# Minibinder variants against a bacterial DUF985 domain-containing protein

Target sequence: MQPAAYWIDHLDLKPHPEGGFYKETYRATENIPVAALPGRFKGARSFSTAIYFLLRSQDKSLFHRIKSDELWHFHAGSTLAIYVLSETGLTIHKLGSRLEEGDRLQVVVPANTWFGAKVVDTNAYTLAGCTVAPGFDFQDFEMATTSQLLNDFPKHHEIIRLLTPA

Starting binder, 81 residues: NPIYSKERAEKVRERIEKTEEIFDSDIKFDYQELMMYLKFLMKYYEELIEIKEDYPEPADKALKLFYKVLKKLEKLLKKVQ

The site included the target's K14–P17 stretch and nearby Y22, a loop bearing F136, F138, F141 and M143, the T145–S147 segment, and the C-terminal end around P165. The starting binder faced it mainly with helix 2, joined by helix 1 and the loop between them. All structures and outcomes described here were computed predictions, not experimental measurements. Each mutant was compared with its parent, the best design up to that point.

## 1. E47D

With E47D in place, the binder was predicted to grip the target about as tightly as the parent. In binder helix 2, E47 had rested against target T145 and hydrogen-bonded to the backbone of S147. The shorter aspartate stayed against T145 and bonded to T146 instead. Elsewhere, binder V12 reached target A166, while binder K43 lost its contacts with E142 and T145. The gains and losses may have cancelled, and the starting design remained the parent.

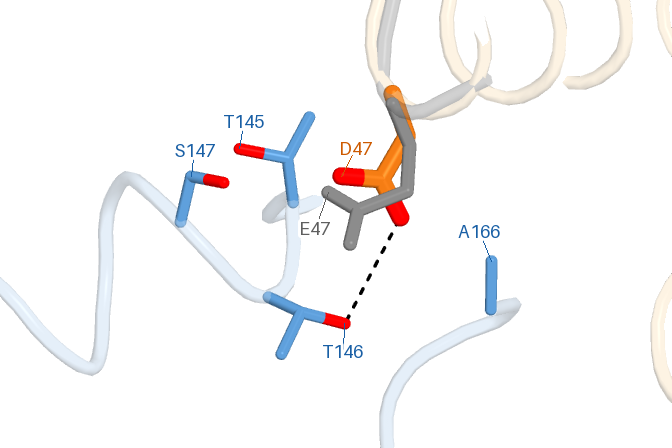
E47D beside target T145, T146 and S147, with the old side chain in gray, the new one in orange and target residues in blue. Dashes in these pictures mark polar contacts in a single prediction; only those that persist from model to model count as bonds in the text.

## 2. M35F

M35F was evaluated for its effect on binding, and the prediction was neutral. Methionine and phenylalanine at this helix 2 position both lay against target F138, so the ring found no new partner. The salt bridge between binder K43 and target E142 disappeared without evident cost. The mutation was not kept.

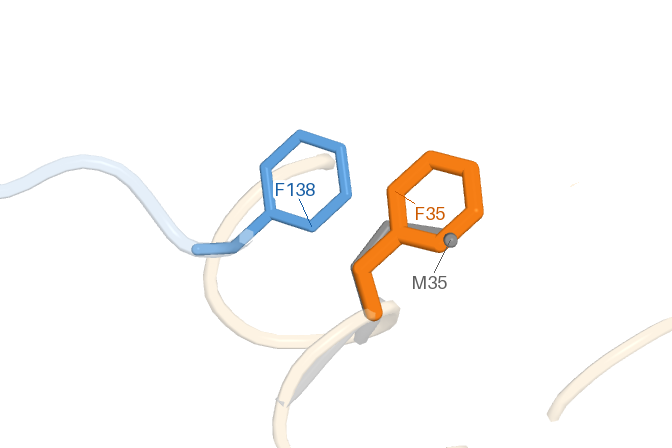
M35F next to target F138.

## 3. Q32R

The Q32R mutant was modelled as an equivalent binder to the parent. Q32, in helix 2, had touched target D137 and F138, hydrogen-bonding to the first and to the backbone of the second. Arginine lay against target R27 instead, bringing like charges together, and binder K43 again lost its salt bridge. New contacts from binder K11 and V12 to the target's C-terminal end may have compensated. The parent was unchanged.

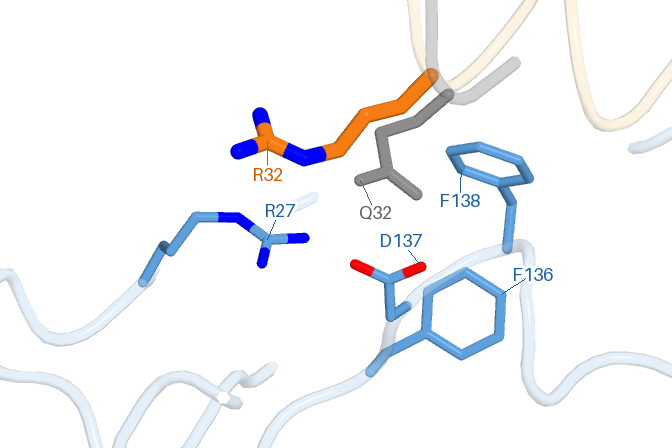
Q32R among target R27, F136, D137 and F138.

## 4. K43V

K43V was predicted to be favorable for binding. The helix 2 lysine had formed a salt bridge with target E142 and touched T145, whereas valine settled against M143. A nonpolar neighbor for that methionine probably served better than a flexible charged one. Binder K11 also gained a hydrogen bond to the backbone of target R161, and binder V12 and M36 met target A166 and P17, respectively. Binder K39 lost its bond to the Q139 backbone. This mutant became the parent.

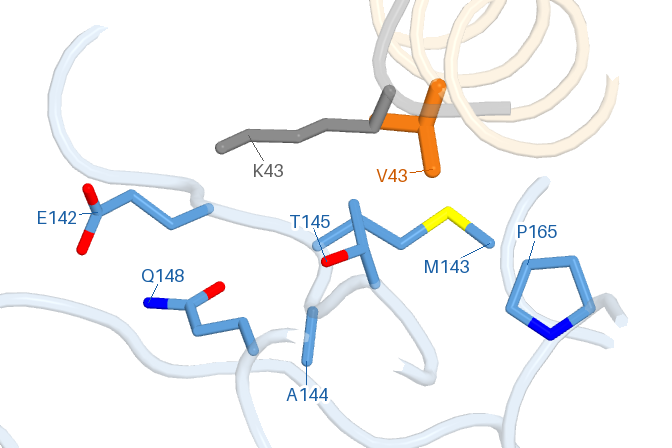
K43V with target E142, M143 and T145.

## 5. E50Q

The predicted outcome for E50Q was a loss of affinity. E50, in helix 2, had hydrogen-bonded to target S147, which glutamine only grazed. A carboxylate generally accepts a hydrogen bond from serine more strongly than a neutral amide does, which may explain the difference. Binder K11 also lost its bond to the backbone of target A166, and binder M36 and F40 drew away from target P17 and E18. Glutamate was retained.

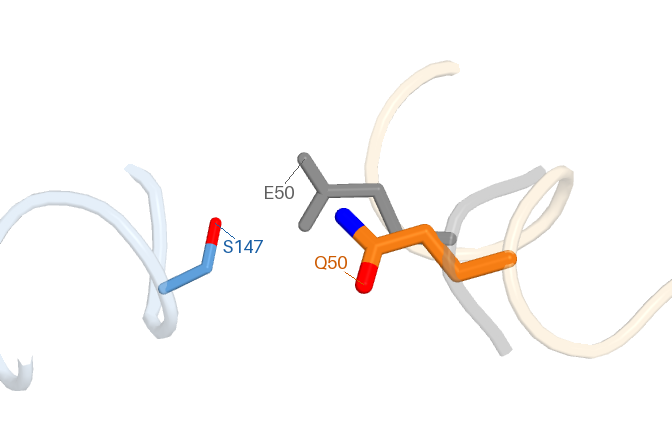
E50Q near target S147.

## 6. M36R

Once M36R was made, the binder was expected to hold the target more loosely than the parent did. M36, in helix 2, had nestled among target P17, F136, F138 and F141. Arginine kept most of these neighbors and added a hydrogen bond to H16, but lost F138. Binder Y4 also lost its bond to target R161. The new bond probably could not repay the cost of placing a charge in such nonpolar surroundings, and the mutation was dropped.

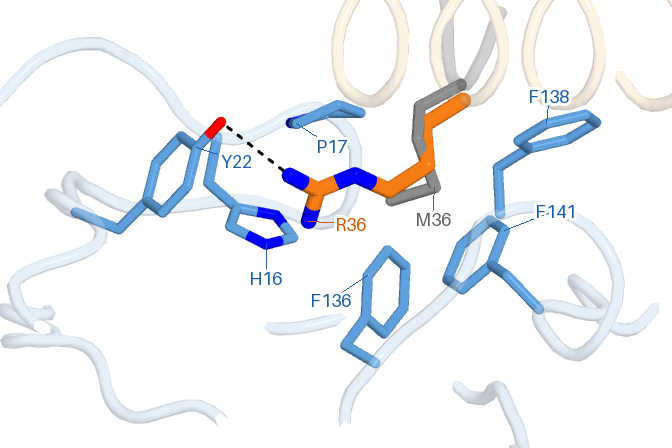
M36R among target H16, P17, F136, F138 and F141.

## 7. M36Y

For M36Y, the computed effect on binding was strongly unfavorable. Methionine had fitted against target P17 and the phenylalanine cluster, but the tyrosine mutant could not be placed reliably on the target, so its contacts were unknown. A rigid ring with a polar tip may have been a poor match for a space that accepted a flexible, nonpolar chain. M36 stayed.

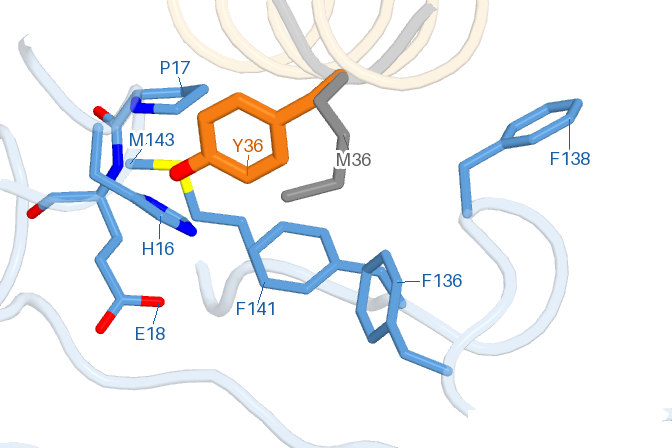
M36Y laid onto the parent's pose, with target P17, F136, F138 and F141.

## 8. K11R

Set against the parent, the K11R mutant was predicted to bind about equally well. In helix 1, K11 had leaned on target A166 and hydrogen-bonded to the backbones of R161 and A166. Arginine kept only the bond to A166, and binder Y4 lost contact with target R161. Another long, positive hydrogen-bond donor was apparently an adequate substitute, but it was not carried forward.

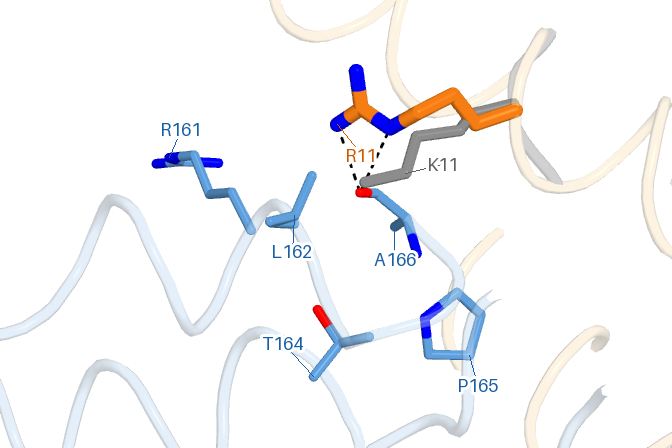
K11R beside target R161, P165 and A166.

## 9. K11L

K11L was predicted to be highly unfavorable for binding. Leucine could not replace the lysine's hydrogen bonds to target R161 and A166, and it made no lasting contact with the target. One helical turn away, binder R15 lost its packing and backbone hydrogen bond at target P165, although it also left the like charge of K60. Together with K11R, this suggested that a long, positive side chain helped hold helix 1 against the target's C-terminal end. The parent kept K11.

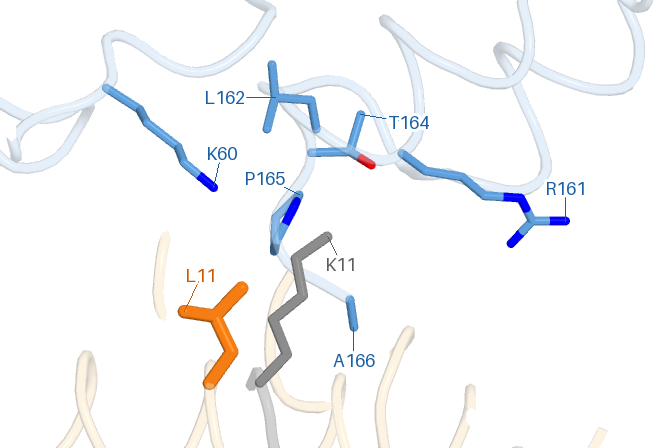
K11L with target K60, R161, P165 and A166.

## 10. V43Y

For V43Y, the prediction was essentially no change in affinity. Tyrosine lay against target M143 as valine had, while binder Y4 and K11 lost their hydrogen bonds to target R161. Position 43 seemed to accept uncharged side chains of quite different sizes that could meet the methionine. Valine stayed in the parent.

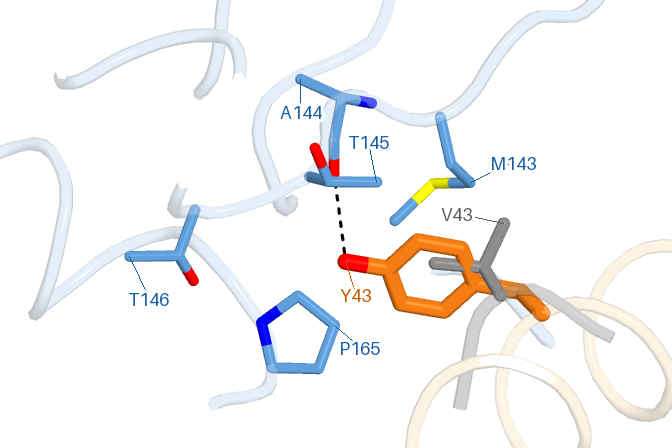
V43Y near target M143, A144 and T145.

## 11. I27W

With I27W, the binder's modelled grip was about as tight as the parent's. I27, in the loop between helices 1 and 2, had covered target K14 and P15, and tryptophan extended that contact to L13. Meanwhile, binder Y4 parted from target R161, and binder R15 lost its bond to the P165 backbone. The extra surface brought no net benefit, and the mutation was set aside.

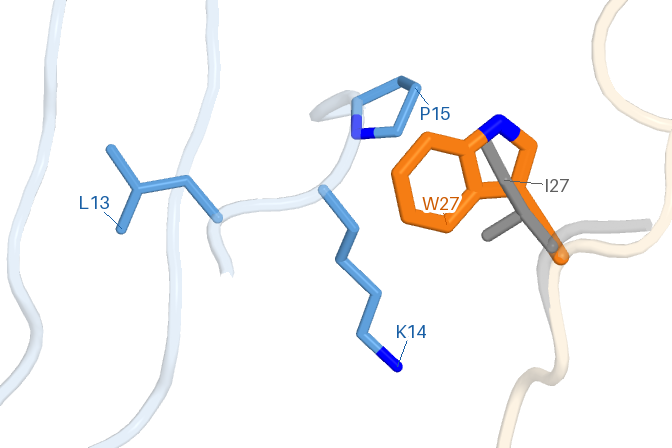
I27W alongside target L13, K14 and P15.

## 12. E47R

E47R was assessed as neutral for predicted binding. In this parent, E47 had touched target T145, T146, P165 and A166 and hydrogen-bonded to T146. Arginine contacted only A166, bonding to its backbone. Binder K11 lost its own bond there, V12 left A166, and R15 moved away from the positive charge of target K60. The contacts did not clearly explain why so much change cost so little. E47 was retained.

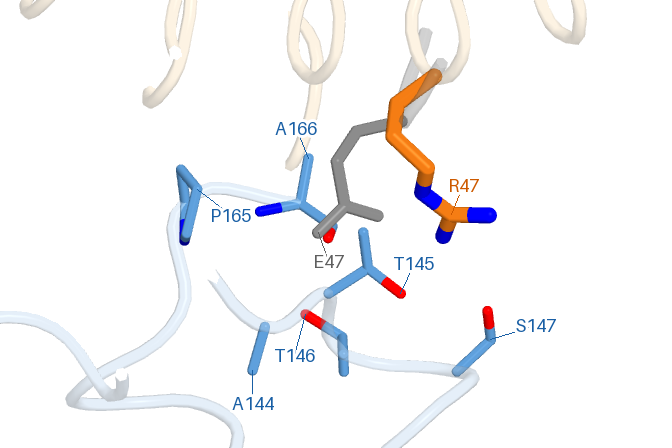
E47R among target T145, T146, P165 and A166.

## 13. Q32M

The Q32M mutant was computed to bind on a par with the parent. Methionine gave up the glutamine's hydrogen bonds to target D137 and the F138 backbone, resting against R27 and D137 instead. As with Q32R, those bonds appeared dispensable. The parent did not change.

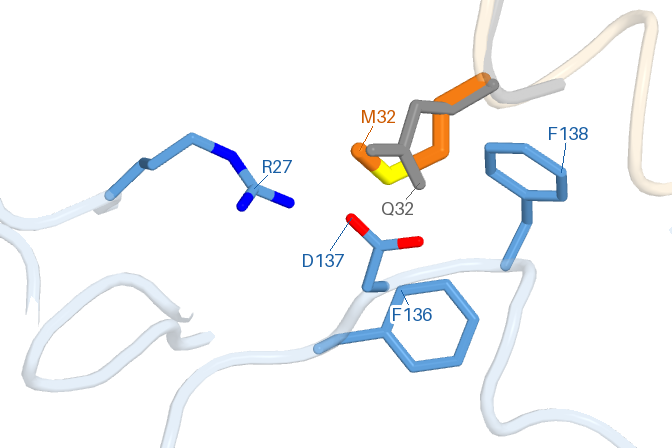
Q32M beside target R27, D137 and F138.

## 14. R8S

R8S was favorable for binding in the prediction. Arginine and serine at this helix 1 position both touched target A166, so the differences lay elsewhere. Binder I3 gained contact with target S147 and a backbone hydrogen bond to R161, and binder Y4 moved from R161 to A166. Binder Q32 lost its bond to target D137. The smaller side chain may have let the binder's N-terminal loop settle against the target. R8S joined K43V in the new parent.

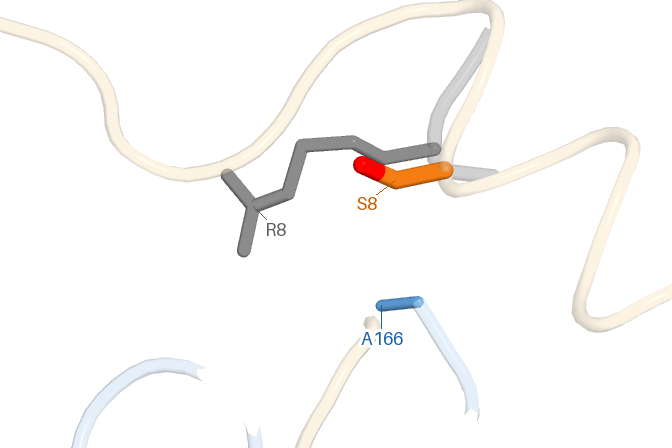
R8S next to target A166.

## 15. E46K

The predicted outcome for E46K was a gain of affinity. Both glutamate and lysine at this helix 2 position only brushed target T145, and binder Q32 lost its bond to the backbone of target F138. These contacts did not account for the gain, though a longer-range effect of reversing the charge was possible. The mutation was kept.

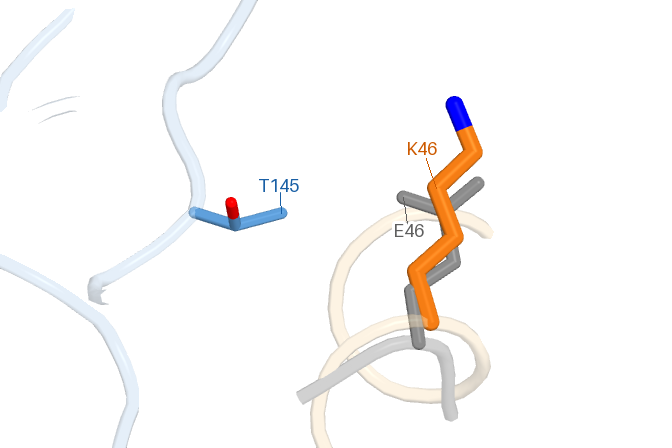
E46K near target T145.

## The best design

The best design combined R8S, K43V and E46K. It was predicted to bind far better than the start, and its interface was modelled with confidence.

Final sequence: NPIYSKESAEKVRERIEKTEEIFDSDIKFDYQELMMYLKFLMVYYKELIEIKEDYPEPADKALKLFYKVLKKLEKLLKKVQ

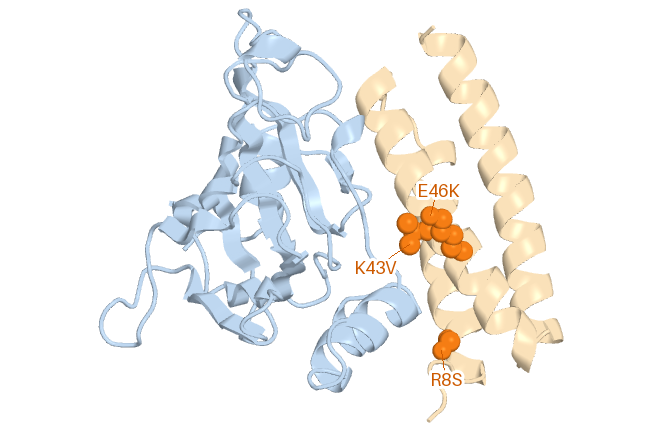
The final complex, with the target in pale blue, the binder in pale orange, and the side chains of binder S8, V43 and K46 as orange spheres.

## What this target wants from a binder

The predictions favored a nonpolar core on helix 2, with a flexible methionine at binder position 36 against target F136, F138 and F141, and valine or tyrosine at 43 against M143. Around that core, binder E33 paired with target K14, Y37 and K39 bonded to the target backbone, and F40 covered target P17 and M143, although these binder positions were never varied.

Toward the target's C-terminal end, the predictions favored lysine or arginine at binder position 11, a small serine over arginine at 8, and glutamate at 50 to bond with target S147. They also preferred lysine to glutamate at 46, for unclear reasons. The substitutions tried at 27, 32, 35 and 47 made little difference. The changes to avoid were arginine at 36, glutamine at 50 and, above all, tyrosine at 36 or leucine at 11.